Side chains at the interface of a minibinder and an iron-sulfur binding protein

The target, an iron-sulfur binding protein from Bacillota: MNVLFTEEATRQLDTMVRQQGDPAPALRIAVTGQCHCGSIHFGMAWEQSPRPDDIVLEHGDLRVVVDPASAPHLDEATIDYRSDPMNSGFLVRAAAGGGCGCGG

The starting design, a 70-residue minibinder: MEIEEYEVKGVKIRIITDFYNGMAYLEVEDEEGEPYIAMFDSYKSEREKRRILRKIRRRARRIRRLLLAQ

Backbone model:
Amino acid sequence: MNVLFTEEATRQLDTMVRQQGDPAPALRIAVTGQCHCGSIHFGMAWEQSPRPDDIVLEHGDLRVVVDPASAPHLDEATIDYRSDPMNSGFLVRAAAGGGCGCGG
Amino acid sequence: MEIEEYEVKGVKIRIITDFYNGMAYLEVEDEEGEPYIAMFDSYKSEREKRRILRKIRRRARRIRRLLLAQ
């Protein structure tokens, strides 16, 4: 599976993981909800103990873990970060696999 | 999972605690409906959970103040 991280997201995550201490944790990205129009909601967390069935992606020095149930929704997704006064945070944009209607 | 949600000037602010993964995060859905994760952290204890939620609520209050100042 493949996930794209923008330059902004990479820079921000590098900073944050360095602040987490040693050893550095993995970043977990998981689906936390779905709505009827295909909007998929994701959560992020620092993961100290990845599970054996987690999918592990490496992005520089950062390990990213995704549970098997979340993986189909994150394949070809883009992880972006925006730093605006009102809009600072991570955006997880699922791949548009054929238009609006579902995130599957 | 616990969700605390409110809306300010058309912007939805959600504070989510996921007990299964031991994580807490702040999700903001802007006026155009695109959600973003403004802050996240993980916890292993009730003390850490309370500390993280205090930080998340402080950030949420700052966002609310900025929205109301527009």

The site lay mainly on the target's strands. In the binder's fourth strand, Ile37 made a backbone hydrogen bond with target Phe90, while Phe40 rested on a hydrophobic patch formed by target Met16, Leu27, Met44, Ala45, Trp46 and Phe90. The binder's third strand reached target Thr32 and His41, and its helix touched target Met86. All complexes described here were computed, so every binding outcome is a prediction rather than a measurement.

The starting sequence served as the first working design. The first candidate swapped binder alanine 38 to valine and lysine 44 to tyrosine. Ala38 had grazed target Ser88 and Gly89, and Lys44, in a loop, had grazed target Gln48. Predicted affinity stayed about level. Tyr44 packed on Gln48, but Val38 remained peripheral, and binder Glu27 lost its hydrogen bond to target His41. Gains and losses may have cancelled, and neither swap was kept.

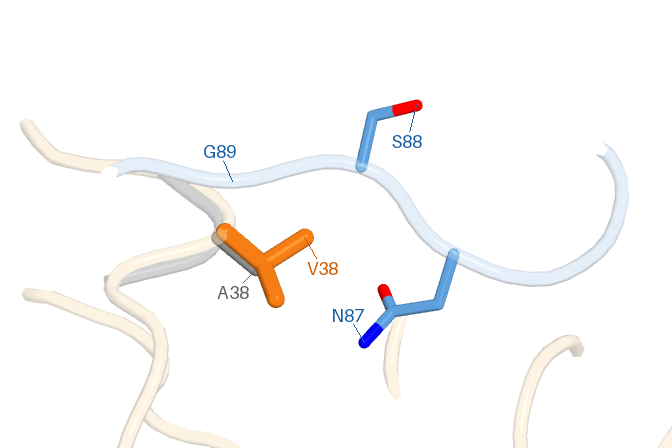
Binder alanine 38 to valine near target Asn87, Ser88 and Gly89, with the old side chain gray, the new one orange and target residues blue. Each close-up shows one of several predicted models, with close polar atoms joined by dashes; the discussion ignores those that don't recur across predictions.

Next came asparagine 21 to histidine, in a binder loop that had brushed target Arg51, together with alanine 38 to asparagine beside target Ser88. According to the structural model, binding increased greatly, and this became the working design. His21 packed on target Arg28 and Ala30, and Asn38 hydrogen-bonded to the Ser88 backbone. A ring to lie against the surface and an amide to meet the backbone were both plausible gains, though their shares could not be separated.

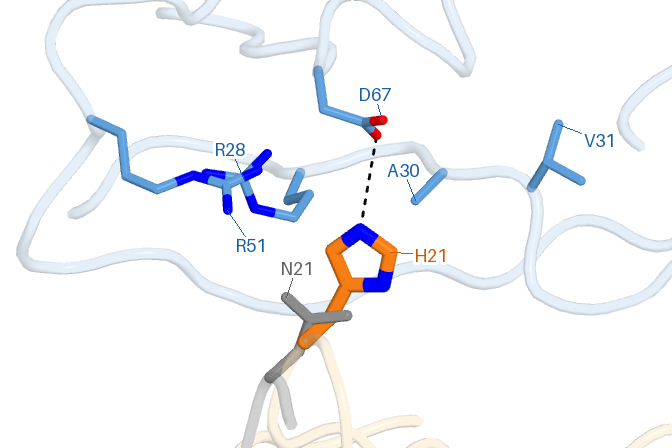
Binder asparagine 21 to histidine, with target Arg28, Ala30, Arg51 and Asp67.

Binder tyrosine 36 to phenylalanine was paired with phenylalanine 40 to glutamine. Tyr36 had hydrogen-bonded to target Arg82 and packed on Gly89 and Leu91, while Phe40 had covered the hydrophobic patch. Predicted binding was much weaker, and the candidate was dropped. Phe36 still packed but lacked the hydrogen bond, and Gln40 made only a backbone hydrogen bond with target Trp46. Uncovering the patch was the likelier cost, although neither swap was isolated.

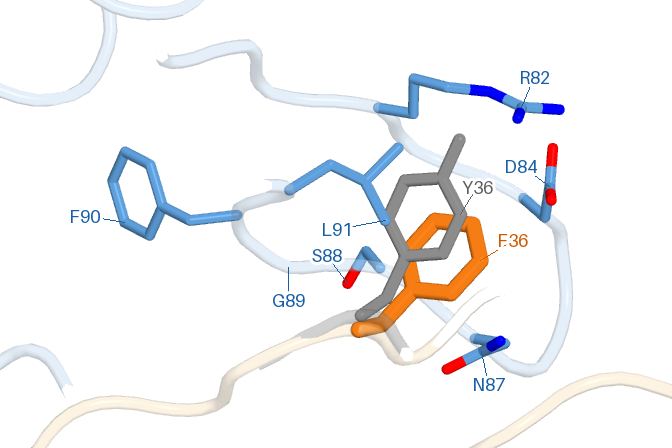
Binder tyrosine 36 to phenylalanine, with target Arg82, Asn87, Gly89 and Leu91.

Another candidate swapped binder tyrosine 25 to histidine and asparagine 38 to histidine. Tyr25, in the third strand, had hydrogen-bonded to target Thr32 and the Phe42 backbone, and Asn38 to the target's Ser88 backbone. The modelled binder engaged the target less tightly than the working design. Both bonds to the backbone survived, but His25 lost the Thr32 bond and the packing on Phe42, perhaps because its shorter side chain could not reach as far.

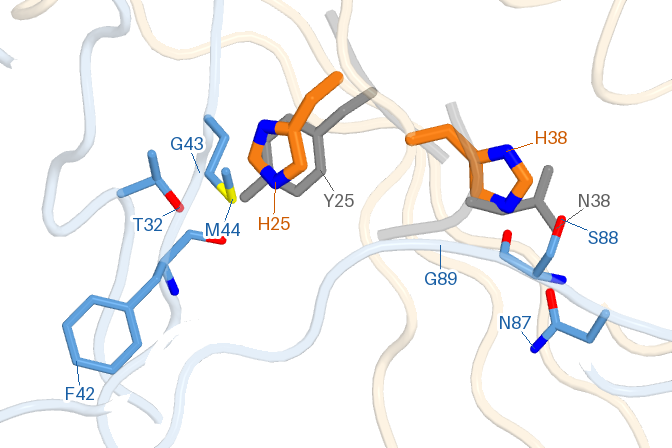
Binder tyrosine 25 to histidine and asparagine 38 to histidine, with target Thr32, Phe42 and Ser88.

Methionine 39 to proline altered a fourth-strand binder residue that had no lasting target contact. This variant was predicted to be a stronger binder and became the working design. Pro39 packed on target Met44, Ala45, Trp46 and Phe90, much of the patch associated until then with binder Phe40. Proline restricts the backbone, so it may have reshaped the strand and pressed its own nonpolar ring into that surface.

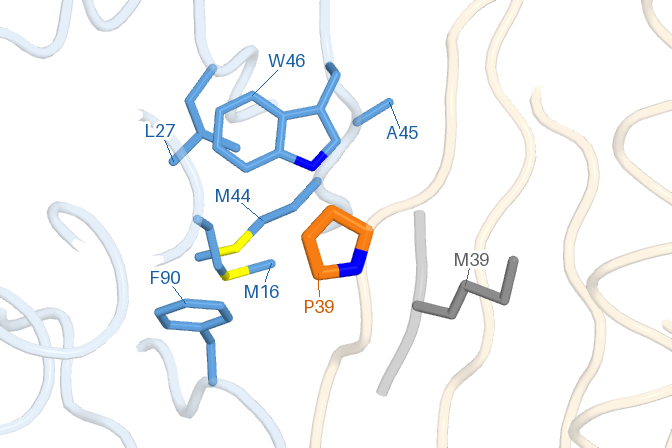
Binder methionine 39 to proline, with the old binder overlaid on the new pose near target Met44, Ala45, Trp46 and Phe90.

Binder tyrosine 36 to valine came with aspartate 41 to tryptophan. Tyr36 had lain along target Asn87, Ser88, Gly89 and Leu91, and Asp41 had skimmed target Ala45 and Trp46. The pair rendered the binder less potent in the model and was discarded. Val36 reached only Gly89 and Leu91, Trp41 found little to touch, and binder Glu34 lost its salt bridge with target Arg93. Valine was possibly too short, though the tryptophan could also have been responsible.

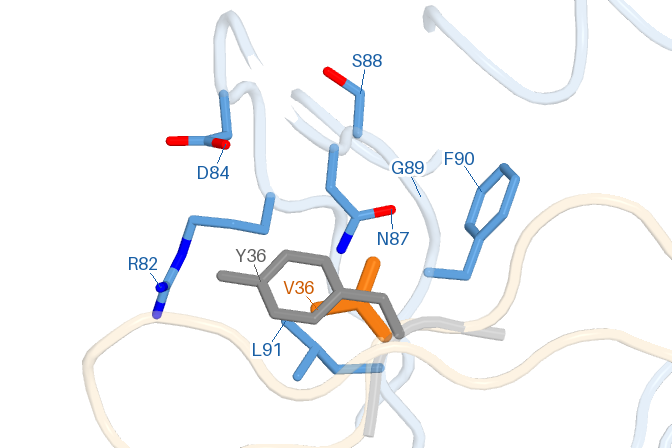
Binder tyrosine 36 to valine, with target Asn87, Ser88, Gly89 and Leu91.

Tyrosine 36 to leucine replaced the same binder residue, and its packing from target Asn87 to Leu91, as a single swap. Predicted affinity held roughly steady, so tyrosine stayed. Leu36 gave up Leu91 but packed on target Arg82, which also formed salt bridges with binder Asp30 and Glu32. An aromatic ring seemed unnecessary here.

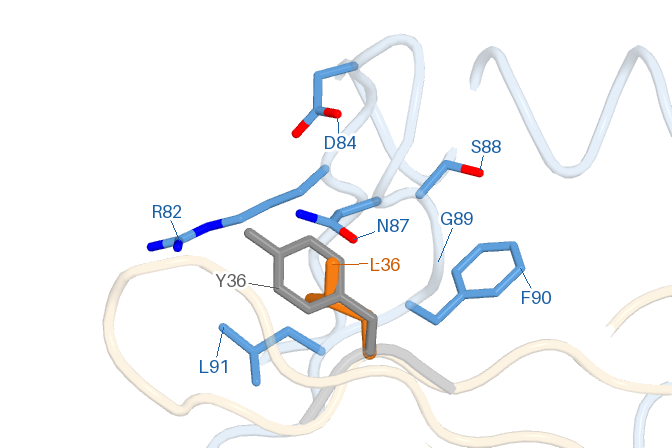
Binder tyrosine 36 to leucine, with target Arg82, Asn87, Ser88, Gly89 and Leu91.

Aspartate 18 to glutamine changed a residue in the binder's second strand that had packed on target Thr32. The structural model left binding essentially unaffected, and the swap was not kept. Gln18 only brushed target Val31, while binder Tyr20 and His21 picked up packing on target Arg51 and Asp67, possibly compensating.

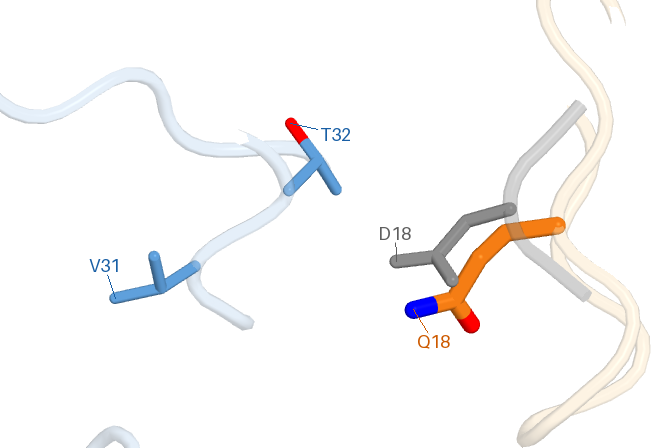
Binder aspartate 18 to glutamine, with target Val31 and Thr32.

Binder glycine 22 to lysine was combined with proline 35 to arginine. Gly22, in the third strand, had no persistent target contact, and Pro35, in the fourth, had grazed target Phe90 and Leu91. Computed binding was stronger, and both swaps entered the working design. Arg35 packed on target His41 and hydrogen-bonded to it, as a long polar side chain can. Lys22 stayed clear of the target but might have helped indirectly, so the credit remained unassigned.

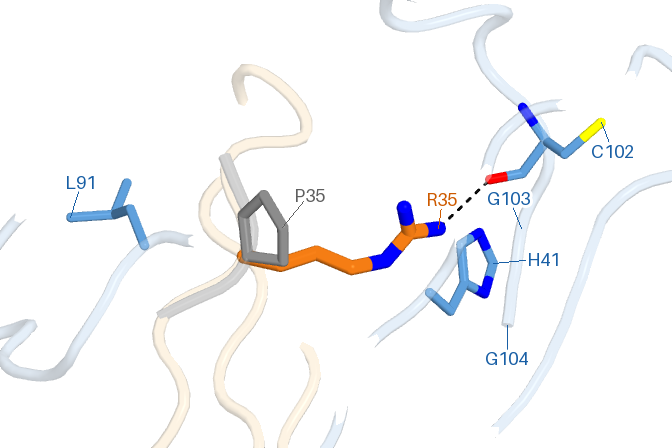
Binder proline 35 to arginine, with target His41, Leu91 and Cys102 to Gly104.

Phenylalanine 40 to leucine followed. By this stage, binder Phe40 held the target only through a backbone hydrogen bond with Trp46. The leucine variant was predicted to engage the target far less tightly and was set aside. That bond persisted, although binder Tyr20 lost its hydrogen bond to target Arg51 and binder Ser42 its packing on target Glu47. The contacts at position 40 did not explain so large a loss; the ring may have supported the binder's own shape.

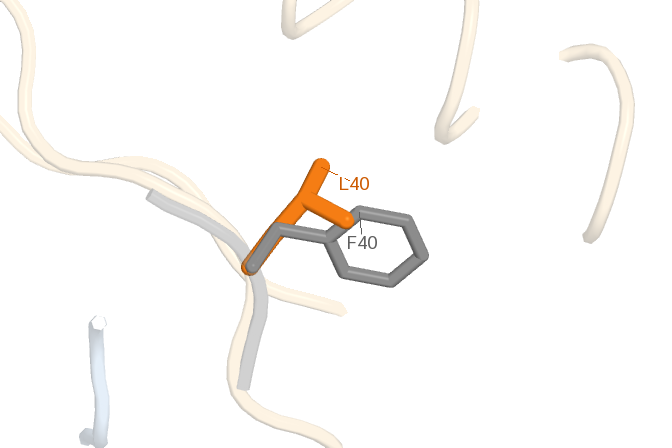
Binder phenylalanine 40 to leucine, with no target residue near enough to draw.

Binder aspartate 30 to asparagine and lysine 44 to isoleucine removed charges from residues that had only skimmed target Asn87 and Ser49, respectively. The candidate was a weaker binder by prediction and was dropped. Asn30 still brushed Asn87, Ile44 made no stable contact, and the bond from binder Tyr20 to target Arg51 disappeared. These marginal contacts offered no clear explanation.

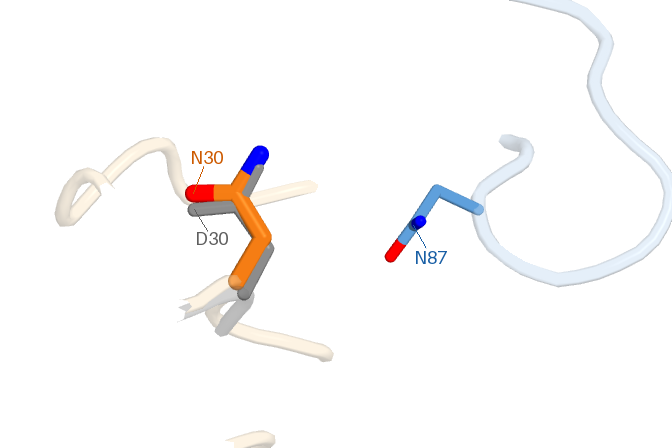
Binder aspartate 30 to asparagine, with target Asn87.

Tyrosine 36 to glutamine replaced the binder ring that packed on target Arg82, Asn87 to Gly89, and Leu91. The swap rendered the modelled binder neither appreciably more nor less potent, and tyrosine was retained. Gln36 hydrogen-bonded to target Asp84 and Asn87 and to the backbones of Arg82 and Asn87. This partly polar surface apparently accepted hydrogen bonds in exchange for packing.

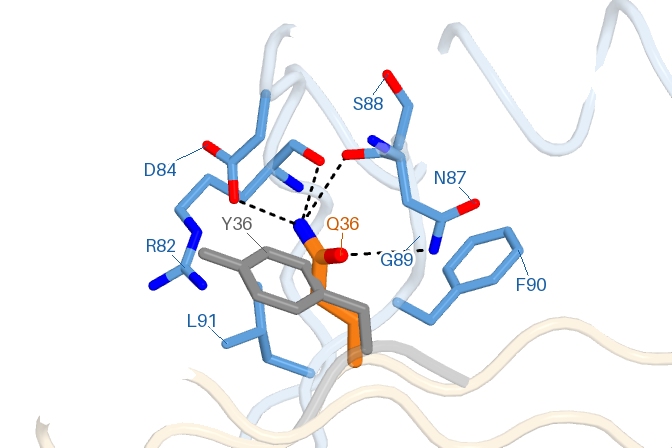
Binder tyrosine 36 to glutamine, with target Arg82, Asp84, Asn87 and Gly89.

In the binder's helix, isoleucine 63 to valine accompanied leucine 67 to glutamate. Ile63 had grazed target Met86, and Leu67 had packed on it. Expected affinity stayed about level, and the working design stood. Val63 brushed target Asn87, and Glu67 still packed on Met86, presumably using the nonpolar stem of its side chain.

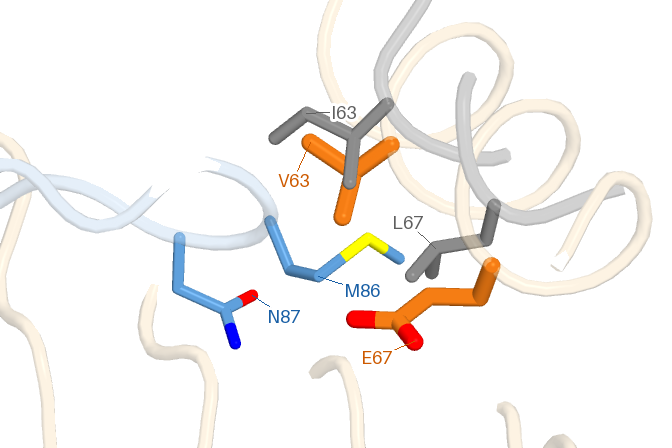
Binder leucine 67 to glutamate and isoleucine 63 to valine, with target Met86 and Asn87.

Binder lysine 22 to arginine was tried with phenylalanine 40 to tyrosine. Lys22 had no regular target contact, and Phe40 had its backbone bond with target Trp46. According to the model, binding decreased, so neither was kept. Those contacts were unchanged, but binder Ile37 and Ser42 lost packing on target Gly43 and Glu47. Position 40 may have been sensitive even to an added hydroxyl, though the arginine could not be excluded.

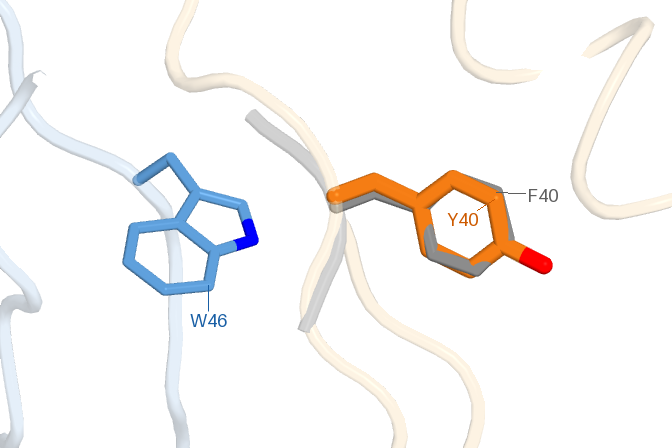
Binder phenylalanine 40 to tyrosine, with target Trp46.

Binder arginine 35 to proline was combined with isoleucine 63 to valine. Arg35 had bonded to and packed on target His41, while Ile63 had skimmed target Met86. Predicted binding was weaker, and the candidate was discarded. Pro35 merely grazed target Phe90 and Leu91, and Val63 remained marginal. Losing His41 was a possible cause, but it was not isolated.

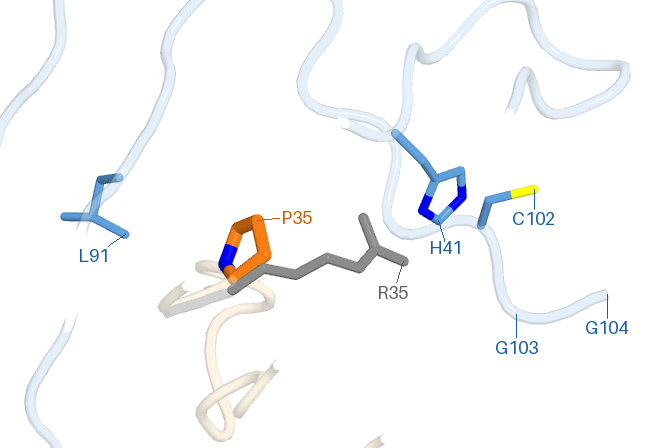
Binder arginine 35 to proline, with target His41, Leu91 and Cys102 to Gly104.

Arginine 35 to proline was also paired with lysine 44 to arginine, changing the binder residues that held target His41 and brushed target Ser49. This binder was predicted to engage the target about as tightly as the working design, which was retained. The His41 contact vanished again, and Arg44 only brushed Ser49. That contact therefore seemed dispensable in some settings, leaving the benefit of Arg35 uncertain.

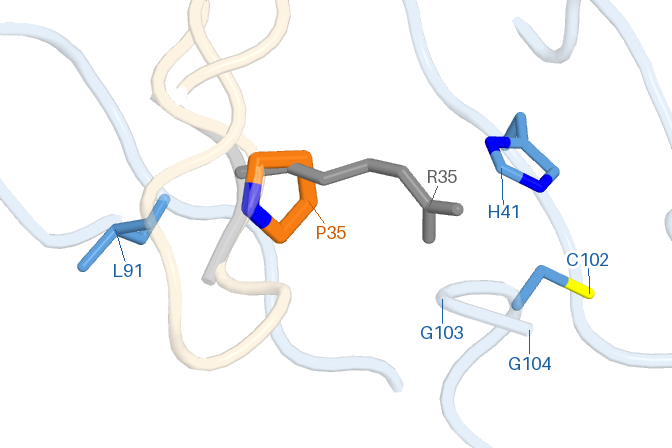
Binder arginine 35 to proline, with target His41, Leu91 and the nearby Cys102 to Gly104.

The best design overall carried His21, Lys22, Arg35, Asn38 and Pro39. It was predicted to bind far better than the start, with a confidently modelled interface.

Its sequence was: MEIEEYEVKGVKIRIITDFYHKMAYLEVEDEEGERYINPFDSYKSEREKRRILRKIRRRARRIRRLLLAQ

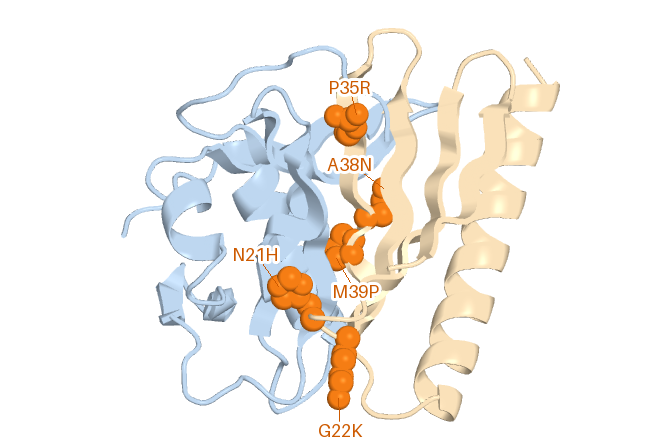
The final complex, with the target pale blue, the binder pale orange and side chains that differ from the start as orange spheres.

For this target, the predictions favored a binder strand secured by backbone hydrogen bonds, from Ile37 to target Phe90 and from Phe40 and Ser42 to target Trp46. They favored proline at binder position 39, the only gain traced to a single swap, which finally packed on target Leu27, Met44, Ala45 and Phe90. Histidine at 21, against target Arg28 and Ala30, and asparagine at 38, bonding to the target's Ser88 backbone, were favored as a pair. So were lysine at 22 and arginine at 35, although the reach to target His41 was not clearly required. Tyrosine at 25, beside target Thr32, appeared worth keeping.

Binder position 36 accepted tyrosine, leucine or glutamine, suggesting that reach mattered more than chemical class, while positions 18 and 67 tolerated the polar swaps tried. The predictions argued most strongly against replacing binder Phe40, even after its side chain had left the target. They also disfavored, in paired swaps that left the cause open, shortening positions 25 or 36 and removing the charges at 30 and 44.